Engineer: The target is a BLUF domain-containing protein: MAEFVKMVVYVARSKWGRWPAADFVPAARQTALAQCITGALVEDGAAIFHIVEGPAPAVDRFMAFVSLSRHLSNVRVVHDYRRENRLFADMPLAHISDPAWSERIQNLLAGGEVIRGDVWQFCVEVSERVRPAP

The starting design is a 68-residue minibinder: NRERIIEIAKLFDNEEELENFINLLMMELAIGVKKGKISKEELREYIEFLKELEKAFKKKMKKKKKKQ

Where do they meet?

Analyst: The binder's second helix lies against a largely hydrophobic patch formed by target Phe24, Ala27, Phe65 and Leu68. Its first helix reaches target Arg61, its third reaches target Arg70, and a loop meets target Trp16. All the structures and binding changes here are computed, not measured. Every swap is in the binder, and each mutant is compared with its parent, the best design so far.

Engineer: Take Phe12→Thr, Glu17→Phe, Leu24→Ala and Glu28→Asn. On the target, Phe12 touches Arg61, Glu17 forms a salt bridge with it, Leu24 meets Ala27 and Phe65, and Glu28 hydrogen-bonds to Ser69 and the Arg70 backbone. How would binding shift?

Analyst: It would likely weaken greatly, so the parent stays. The mutant has no reliable predicted placement. Losing a charge pair and hydrophobic bulk together may be responsible, but no single swap can be blamed.

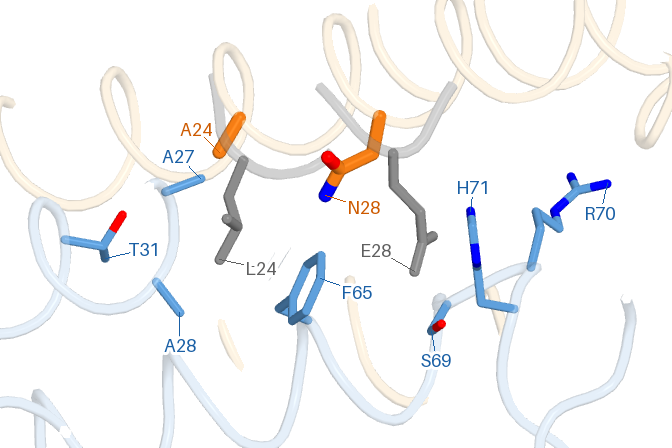
Glu28→Asn and Leu24→Ala are overlaid on the parent's pose near target Ala27, Phe65 and Ser69, with old side chains gray, new ones orange and target residues blue. The close-ups each come from a single predicted structure, whose polar contacts are dashed; the text goes by what most predictions agree on, which may be fewer bonds.

Engineer: Leu11 contacts target Asp60 and Arg61, and Glu17 pairs with that arginine. Will the target be bound less tightly after Leu11→Lys and Glu17→Arg?

Analyst: Yes, far less tightly, by prediction, and the binder's position becomes uncertain. Two new positive charges beside target Arg61 plausibly replace attraction with repulsion.

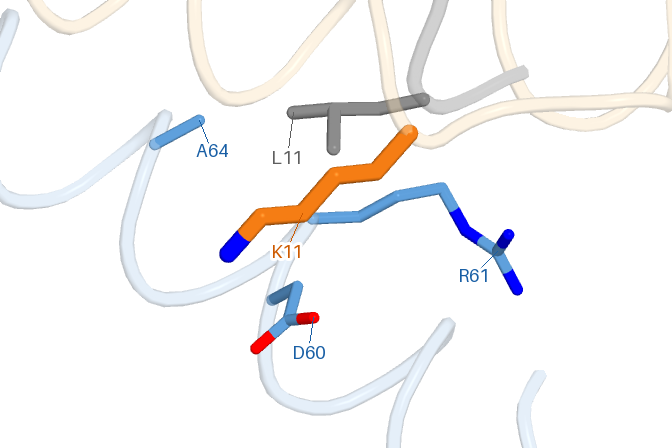
Leu11→Lys is overlaid on the parent's pose beside target Asp60, Arg61 and Ala64.

Engineer: Phe49 rests against target Leu68. Is the Phe49→Trp mutant going to bind worse?

Analyst: No, it is predicted to bind about equally, and the parent stays. Tryptophan touches the same leucine, so the larger ring seems to fit without adding anything useful.

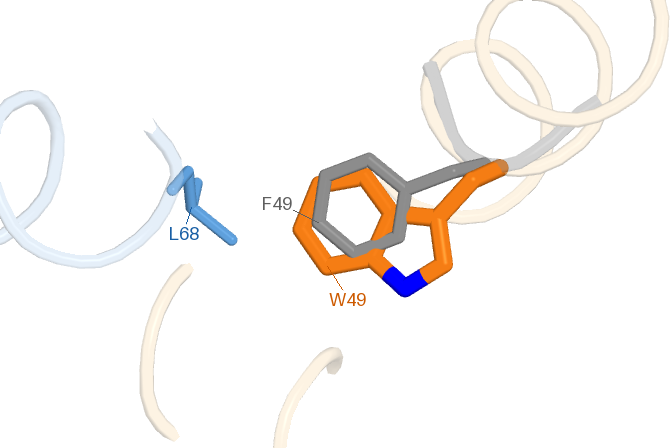
Phe49→Trp is shown beside target Leu68.

Engineer: Arg4 hydrogen-bonds to target Ser67, Glu28 to target Ser69 and Arg70, while Lys37 and Ile38 lie against target Trp16. What verdict would you give Arg4→Leu, Glu28→Met, Lys37→Asp and Ile38→Lys?

Analyst: Strongly unfavourable; predicted binding drops sharply, with no trustworthy arrangement of the complex. Leucine and methionine cannot replace those hydrogen bonds, and the loop loses hydrophobic surface, either of which could contribute.

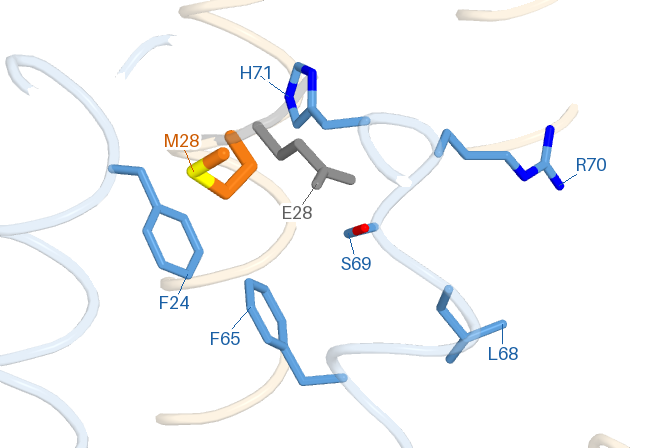
Glu28→Met is shown among target Phe65, Ser69, Arg70 and His71.

Engineer: Leu11 and Phe12 touch target Arg61, Leu24 meets target Ala27 and Phe65, and Lys37 meets target Trp16. How would binding shift with Leu11→Tyr, Phe12→Leu, Leu24→Arg and Lys37→Ala?

Analyst: It would probably weaken a great deal. The new contacts cannot be assigned reliably. Burying arginine's charge against the hydrophobic patch is one suspect, though the other swaps may matter too.

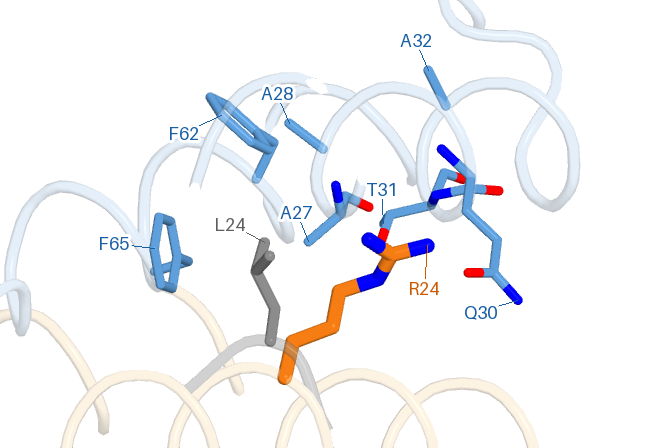
Leu24→Arg is overlaid on the parent's pose near target Ala27, Thr31, Phe62 and Phe65.

Engineer: Phe21, in the second helix, covers target Ala64, Phe65 and Leu68. Will the target be held less tightly after Phe21→Thr?

Analyst: No, about as tightly in the prediction, so the parent stays. Threonine retains only target Phe65, and binder Leu11 loses its packing against target Arg61. The ring appears dispensable, which the contacts alone don't explain.

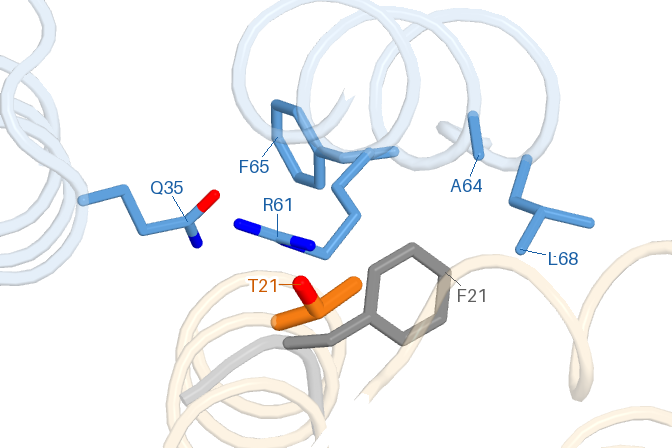
Phe21→Thr is shown facing target Ala64, Phe65 and Leu68.

Engineer: Lys35, at the end of the second helix, only grazes target Pro20. Is the Lys35→Leu mutant going to bind worse?

Analyst: No, it is expected to bind better, and it becomes the parent. Leucine settles against the proline, whose nonpolar ring probably suits an uncharged neighbour. Binder Lys34 also gains a salt bridge to target Asp23, while binder Phe21 and Leu24 reach target Arg61 and Thr31, respectively.

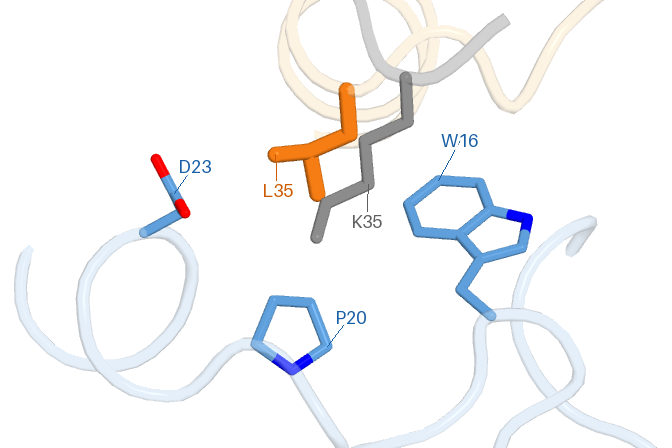
Lys35→Leu is shown with target Trp16, Pro20 and Asp23.

Engineer: On the target, Leu11 touches Arg61, Leu24 touches Thr31 and Phe65, Lys37 touches Trp16, and Phe49 touches Leu68. Your verdict on Leu11→Asp, Leu24→Tyr, Lys37→Tyr and Phe49→Met?

Analyst: Unfavourable; computed binding goes down. Tyr24 adds target Phe62 and a hydrogen bond to target Gln35, and Tyr37 bonds to the target's Trp16 backbone. But Asp11 and Met49 make no lasting contact, and binder Glu28 loses its hydrogen bond to target His71. The losses may outweigh the gains.

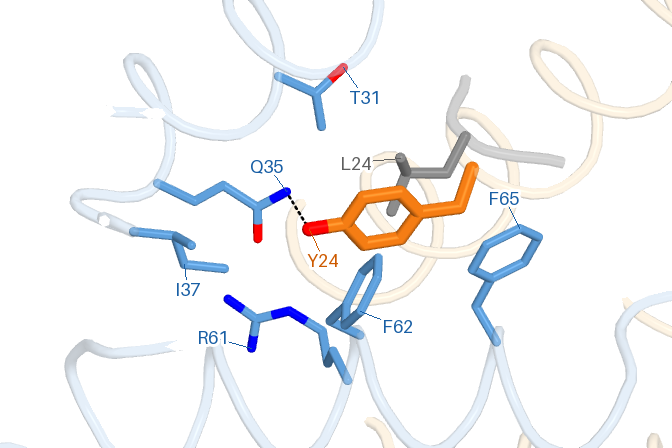
Leu24→Tyr is shown among target Thr31, Gln35, Phe62 and Phe65.

Engineer: Glu17 pairs with target Arg61, Leu24 meets target Thr31 and Phe65, Met27 meets target Phe24 and Ala27, and Ile47 has no regular partner. How would binding respond to Glu17→Pro, Leu24→Met, Met27→Asn and Ile47→Leu?

Analyst: It would probably not shift, and none is kept. Pro17 touches target Arg61 without a salt bridge, Met24 adds target Phe62, Asn27 only skims the surface, and Leu47 stays clear. The bridge may be dispensable, or gains and losses may cancel.

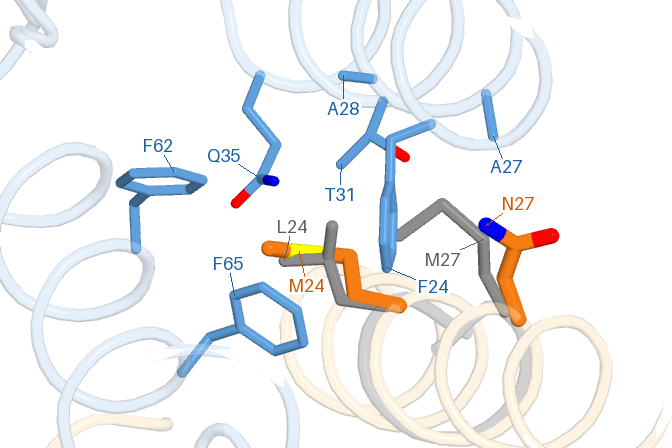
Leu24→Met and Met27→Asn are shown near target Phe24, Ala27, Thr31 and Phe65.

Engineer: Asn20 touches target Gln35, Leu24 touches target Thr31 and Phe65, Glu28 hydrogen-bonds along target Ser69 to His71, and Leu50 lacks a stable contact. Will binding be less tight after Asn20→Gln, Leu24→Met, Glu28→Asp and Leu50→Ile?

Analyst: No, it is predicted to be tighter, and all four carry forward. Met24 adds target Gln35, and binder Leu35 reaches target Trp16. Gln20 makes only glancing contact, Ile50 none that lasts, and Asp28 keeps target Phe65 but loses the hydrogen bonds. Flexible methionine may fit well, but it was also in the previous, neutral mutant, so the cause is unresolved.

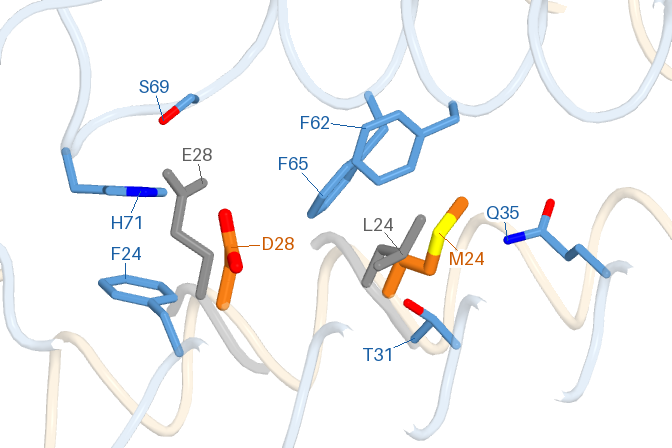
Glu28→Asp and Leu24→Met are shown with target Thr31, Gln35, Phe65 and Ser69.

Engineer: Met24 meets target Thr31, Gln35 and Phe65, and Leu35 meets target Trp16 and Pro20. Glu42 brushes target Arg70, and Glu45 pairs with it. Is a mutant with Met24→Glu, Leu35→Glu, Glu42→Trp and Glu45→Ser going to bind worse?

Analyst: Yes, far worse in the prediction, with no dependable bound position. Charging two hydrophobic contact points while removing acids near target Arg70 is a plausible explanation.

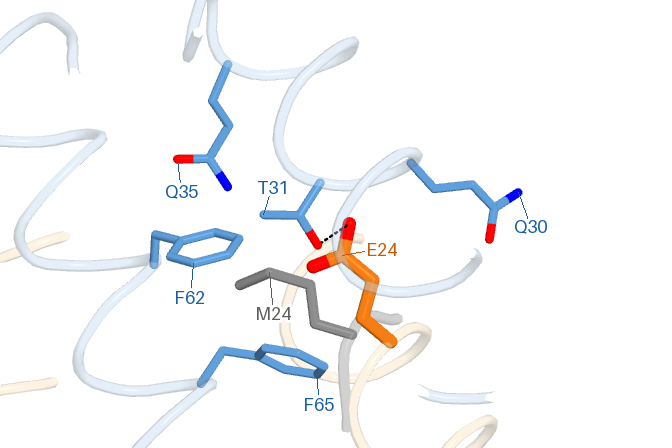
Met24→Glu is shown near target Thr31, Gln35 and Phe65.

Engineer: Phe21 now contacts target Arg61, Ala64, Phe65 and Leu68. What verdict would you give Phe21→Gly?

Analyst: Unfavourable; modelled binding falls. Glycine scarcely reaches target Phe65, and binder Leu35 loses target Trp16. Since threonine was tolerated in an earlier parent, the position may simply need some side chain, or glycine's flexibility may loosen the helix.

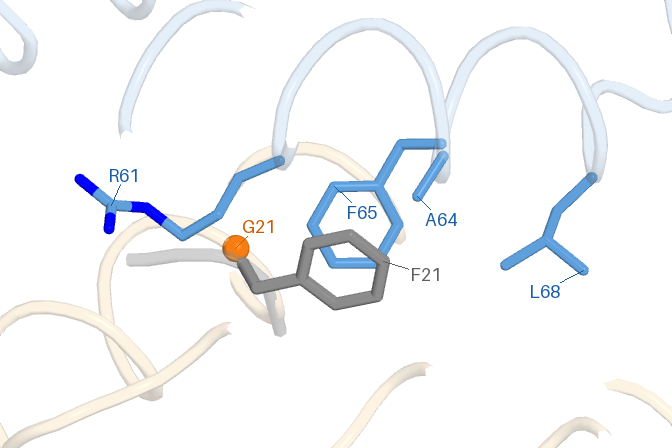
Phe21→Gly is shown opposite target Arg61, Ala64, Phe65 and Leu68.

Engineer: Phe12 leans on target Arg61, and Tyr46, in the third helix, on target Arg70. How would binding shift if the binder took on Phe12→Met and Tyr46→Asp?

Analyst: It would probably strengthen, and this mutant becomes the parent. Met12 keeps target Arg61, while Asp46 adds a salt bridge to target Arg70, which binder Glu42 now also rests against. Matching that positive charge is a likely reason, although neither swap is isolated.

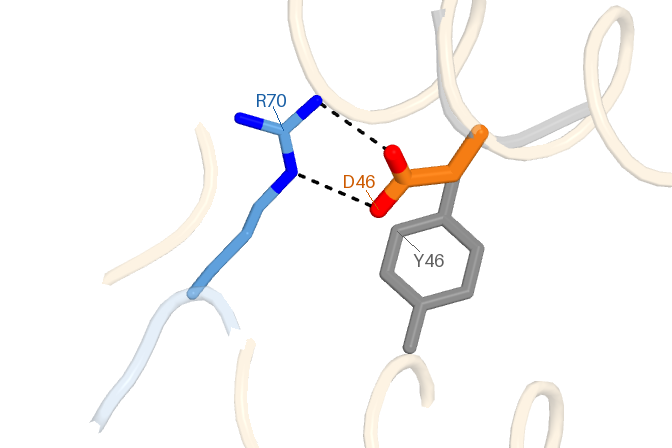
Tyr46→Asp is shown beside target Arg70.

Engineer: Leu35 touches target Trp16 and Pro20, and Lys37 shares that tryptophan. Will the target be bound less tightly after Leu35→Ile and Lys37→Leu?

Analyst: Yes, less tightly, as computed. Leu37 keeps target Trp16, but Ile35 retains only target Pro20, and binder Ile38 also loses the tryptophan. New hydrogen bonds from binder Asp28 to target Ser69 and His71 apparently don't compensate. Shape may matter here as well as hydrophobicity.

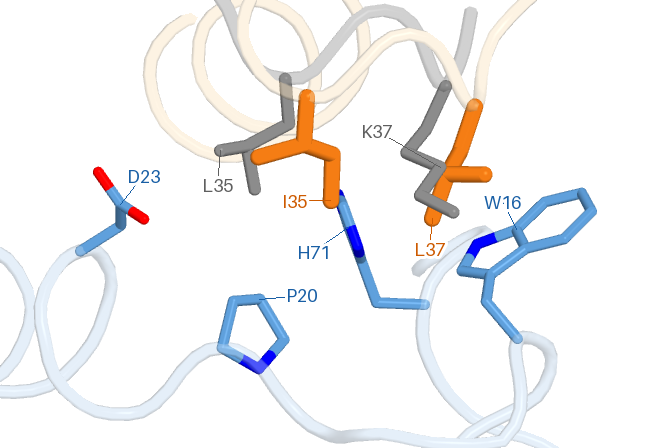
Leu35→Ile and Lys37→Leu are shown near target Trp16 and Pro20.

Engineer: Gly32, in the second helix, hardly reaches target Trp16. Is the Gly32→Tyr mutant going to bind worse?

Analyst: No, about equally by prediction, so glycine stays. Tyrosine contacts target Trp16, Phe24, Arg70 and His71, hydrogen-bonding to the last two. However, binder Leu35 and Ile38 lose the tryptophan, and binder Asp28 loses target Phe24. The ring seems to trade existing contacts for its own.

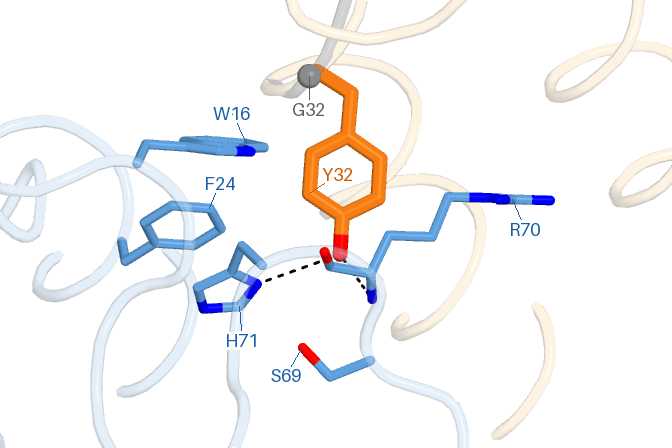
Gly32→Tyr is shown among target Trp16, Phe24, Arg70 and His71.

Engineer: Lys34 forms a salt bridge with target Asp23, and Lys37 lies along target Trp16. Your verdict on Lys34→Gln with Lys37→Glu?

Analyst: Unfavourable; expected binding goes down. Gln34 only brushes the aspartate. Glu37 still touches the tryptophan, but binder Leu35 loses it, and binder Met24 loses target Gln35. The broken bridge and lost packing probably outweigh the hydrogen bonds that binder Asp28 again gains.

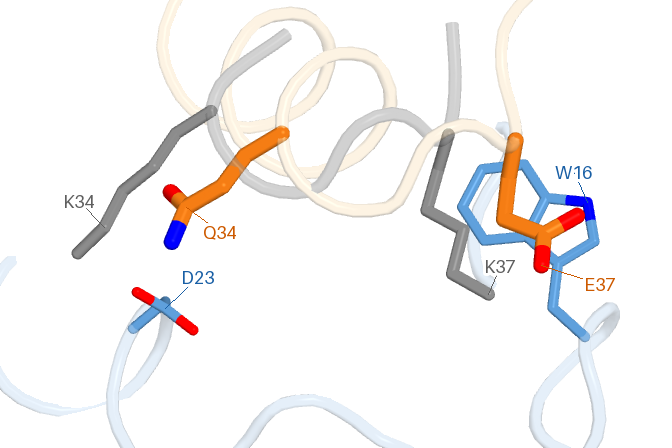
Lys37→Glu and Lys34→Gln are shown with target Trp16 and Asp23.

Engineer: Met27 now sits against target Ala27 and Gln30. How would binding shift with Met27→Asn alone?

Analyst: It would probably hold level, and the parent stays. Asparagine makes no persistent contact, suggesting that this position contributes little. That fits the earlier neutral mutant containing this swap.

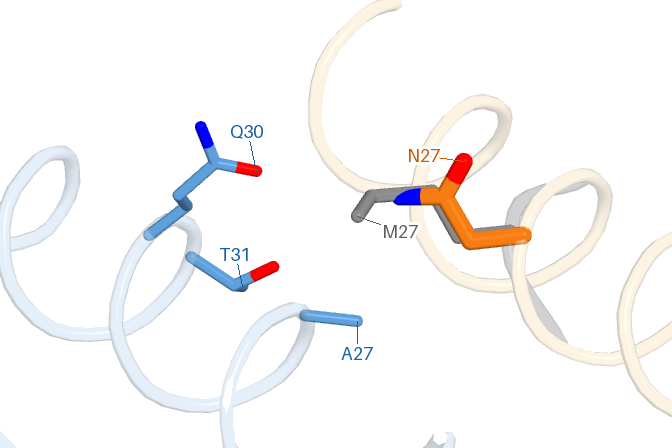
Met27→Asn is shown near target Ala27, Gln30 and Thr31.

Engineer: Leu11 touches target Arg61 and makes a backbone hydrogen bond to it, while Asp28 meets target Phe24 and Phe65. Will binding be less tight after Leu11→Asp and Asp28→Asn?

Analyst: Yes, it is predicted to loosen. Asn28 keeps its neighbours and adds a hydrogen bond to target His71, but Asp11 disengages and binder Ile8 loses target Leu68. Both mutants carrying Asp11 fare worse, which hints that leucine's bulk matters more here than an opposite charge, though neither isolates it.

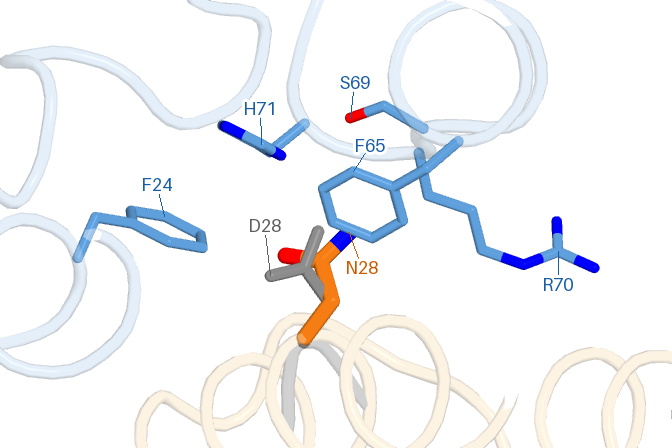
Asp28→Asn is shown with target Phe24, Phe65 and His71.

Engineer: Which design is best overall?

Analyst: The one carrying Phe12→Met, Asn20→Gln, Leu24→Met, Glu28→Asp, Lys35→Leu, Tyr46→Asp and Leu50→Ile. It is predicted to bind far better than the start, with a confidently modelled interface: NRERIIEIAKLMDNEEELEQFINMLMMDLAIGVKLGKISKEELREDIEFIKELEKAFKKKMKKKKKKQ

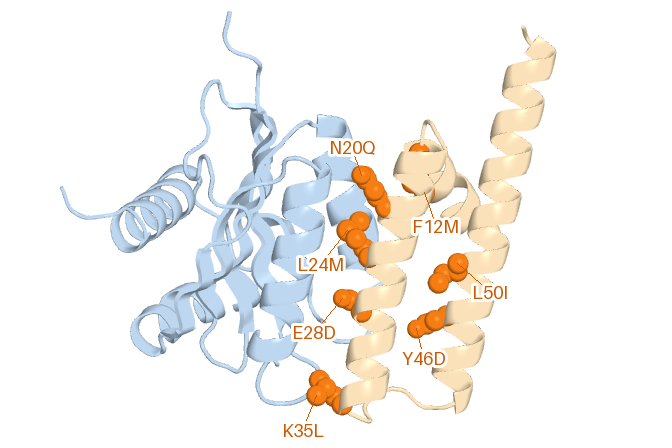
The whole complex is shown with the target pale blue, the binder pale orange and side chains that differ from the start as orange spheres.

Engineer: What does this target want from a binder?

Analyst: The predictions favor a hydrophobic centre flanked by complementary charges. Binder positions 21, 24 and 25 cover target Phe65, with methionine at 24 in the best design and no apparent need for a ring at 21. Leucine at 35, beside target Pro20 and Trp16, is the only gain traced to a single swap. Binder Lys37 and Ile38 help cover that tryptophan, and binder Leu11 suits target Arg61.

Around the centre, they favor binder Lys34 opposite target Asp23 and acids at 42, 45 and 46 around target Arg70. Position 27 tolerates asparagine, and 49 accepts either phenylalanine or tryptophan.

They disfavor glycine at binder position 21 and, judging from combined swaps, charges at 11 or 24, positive residues facing target Arg61, and changes that strip packing from target Trp16 without replacing it. Extra hydrogen bonds alone are a poor guide to predicted binding.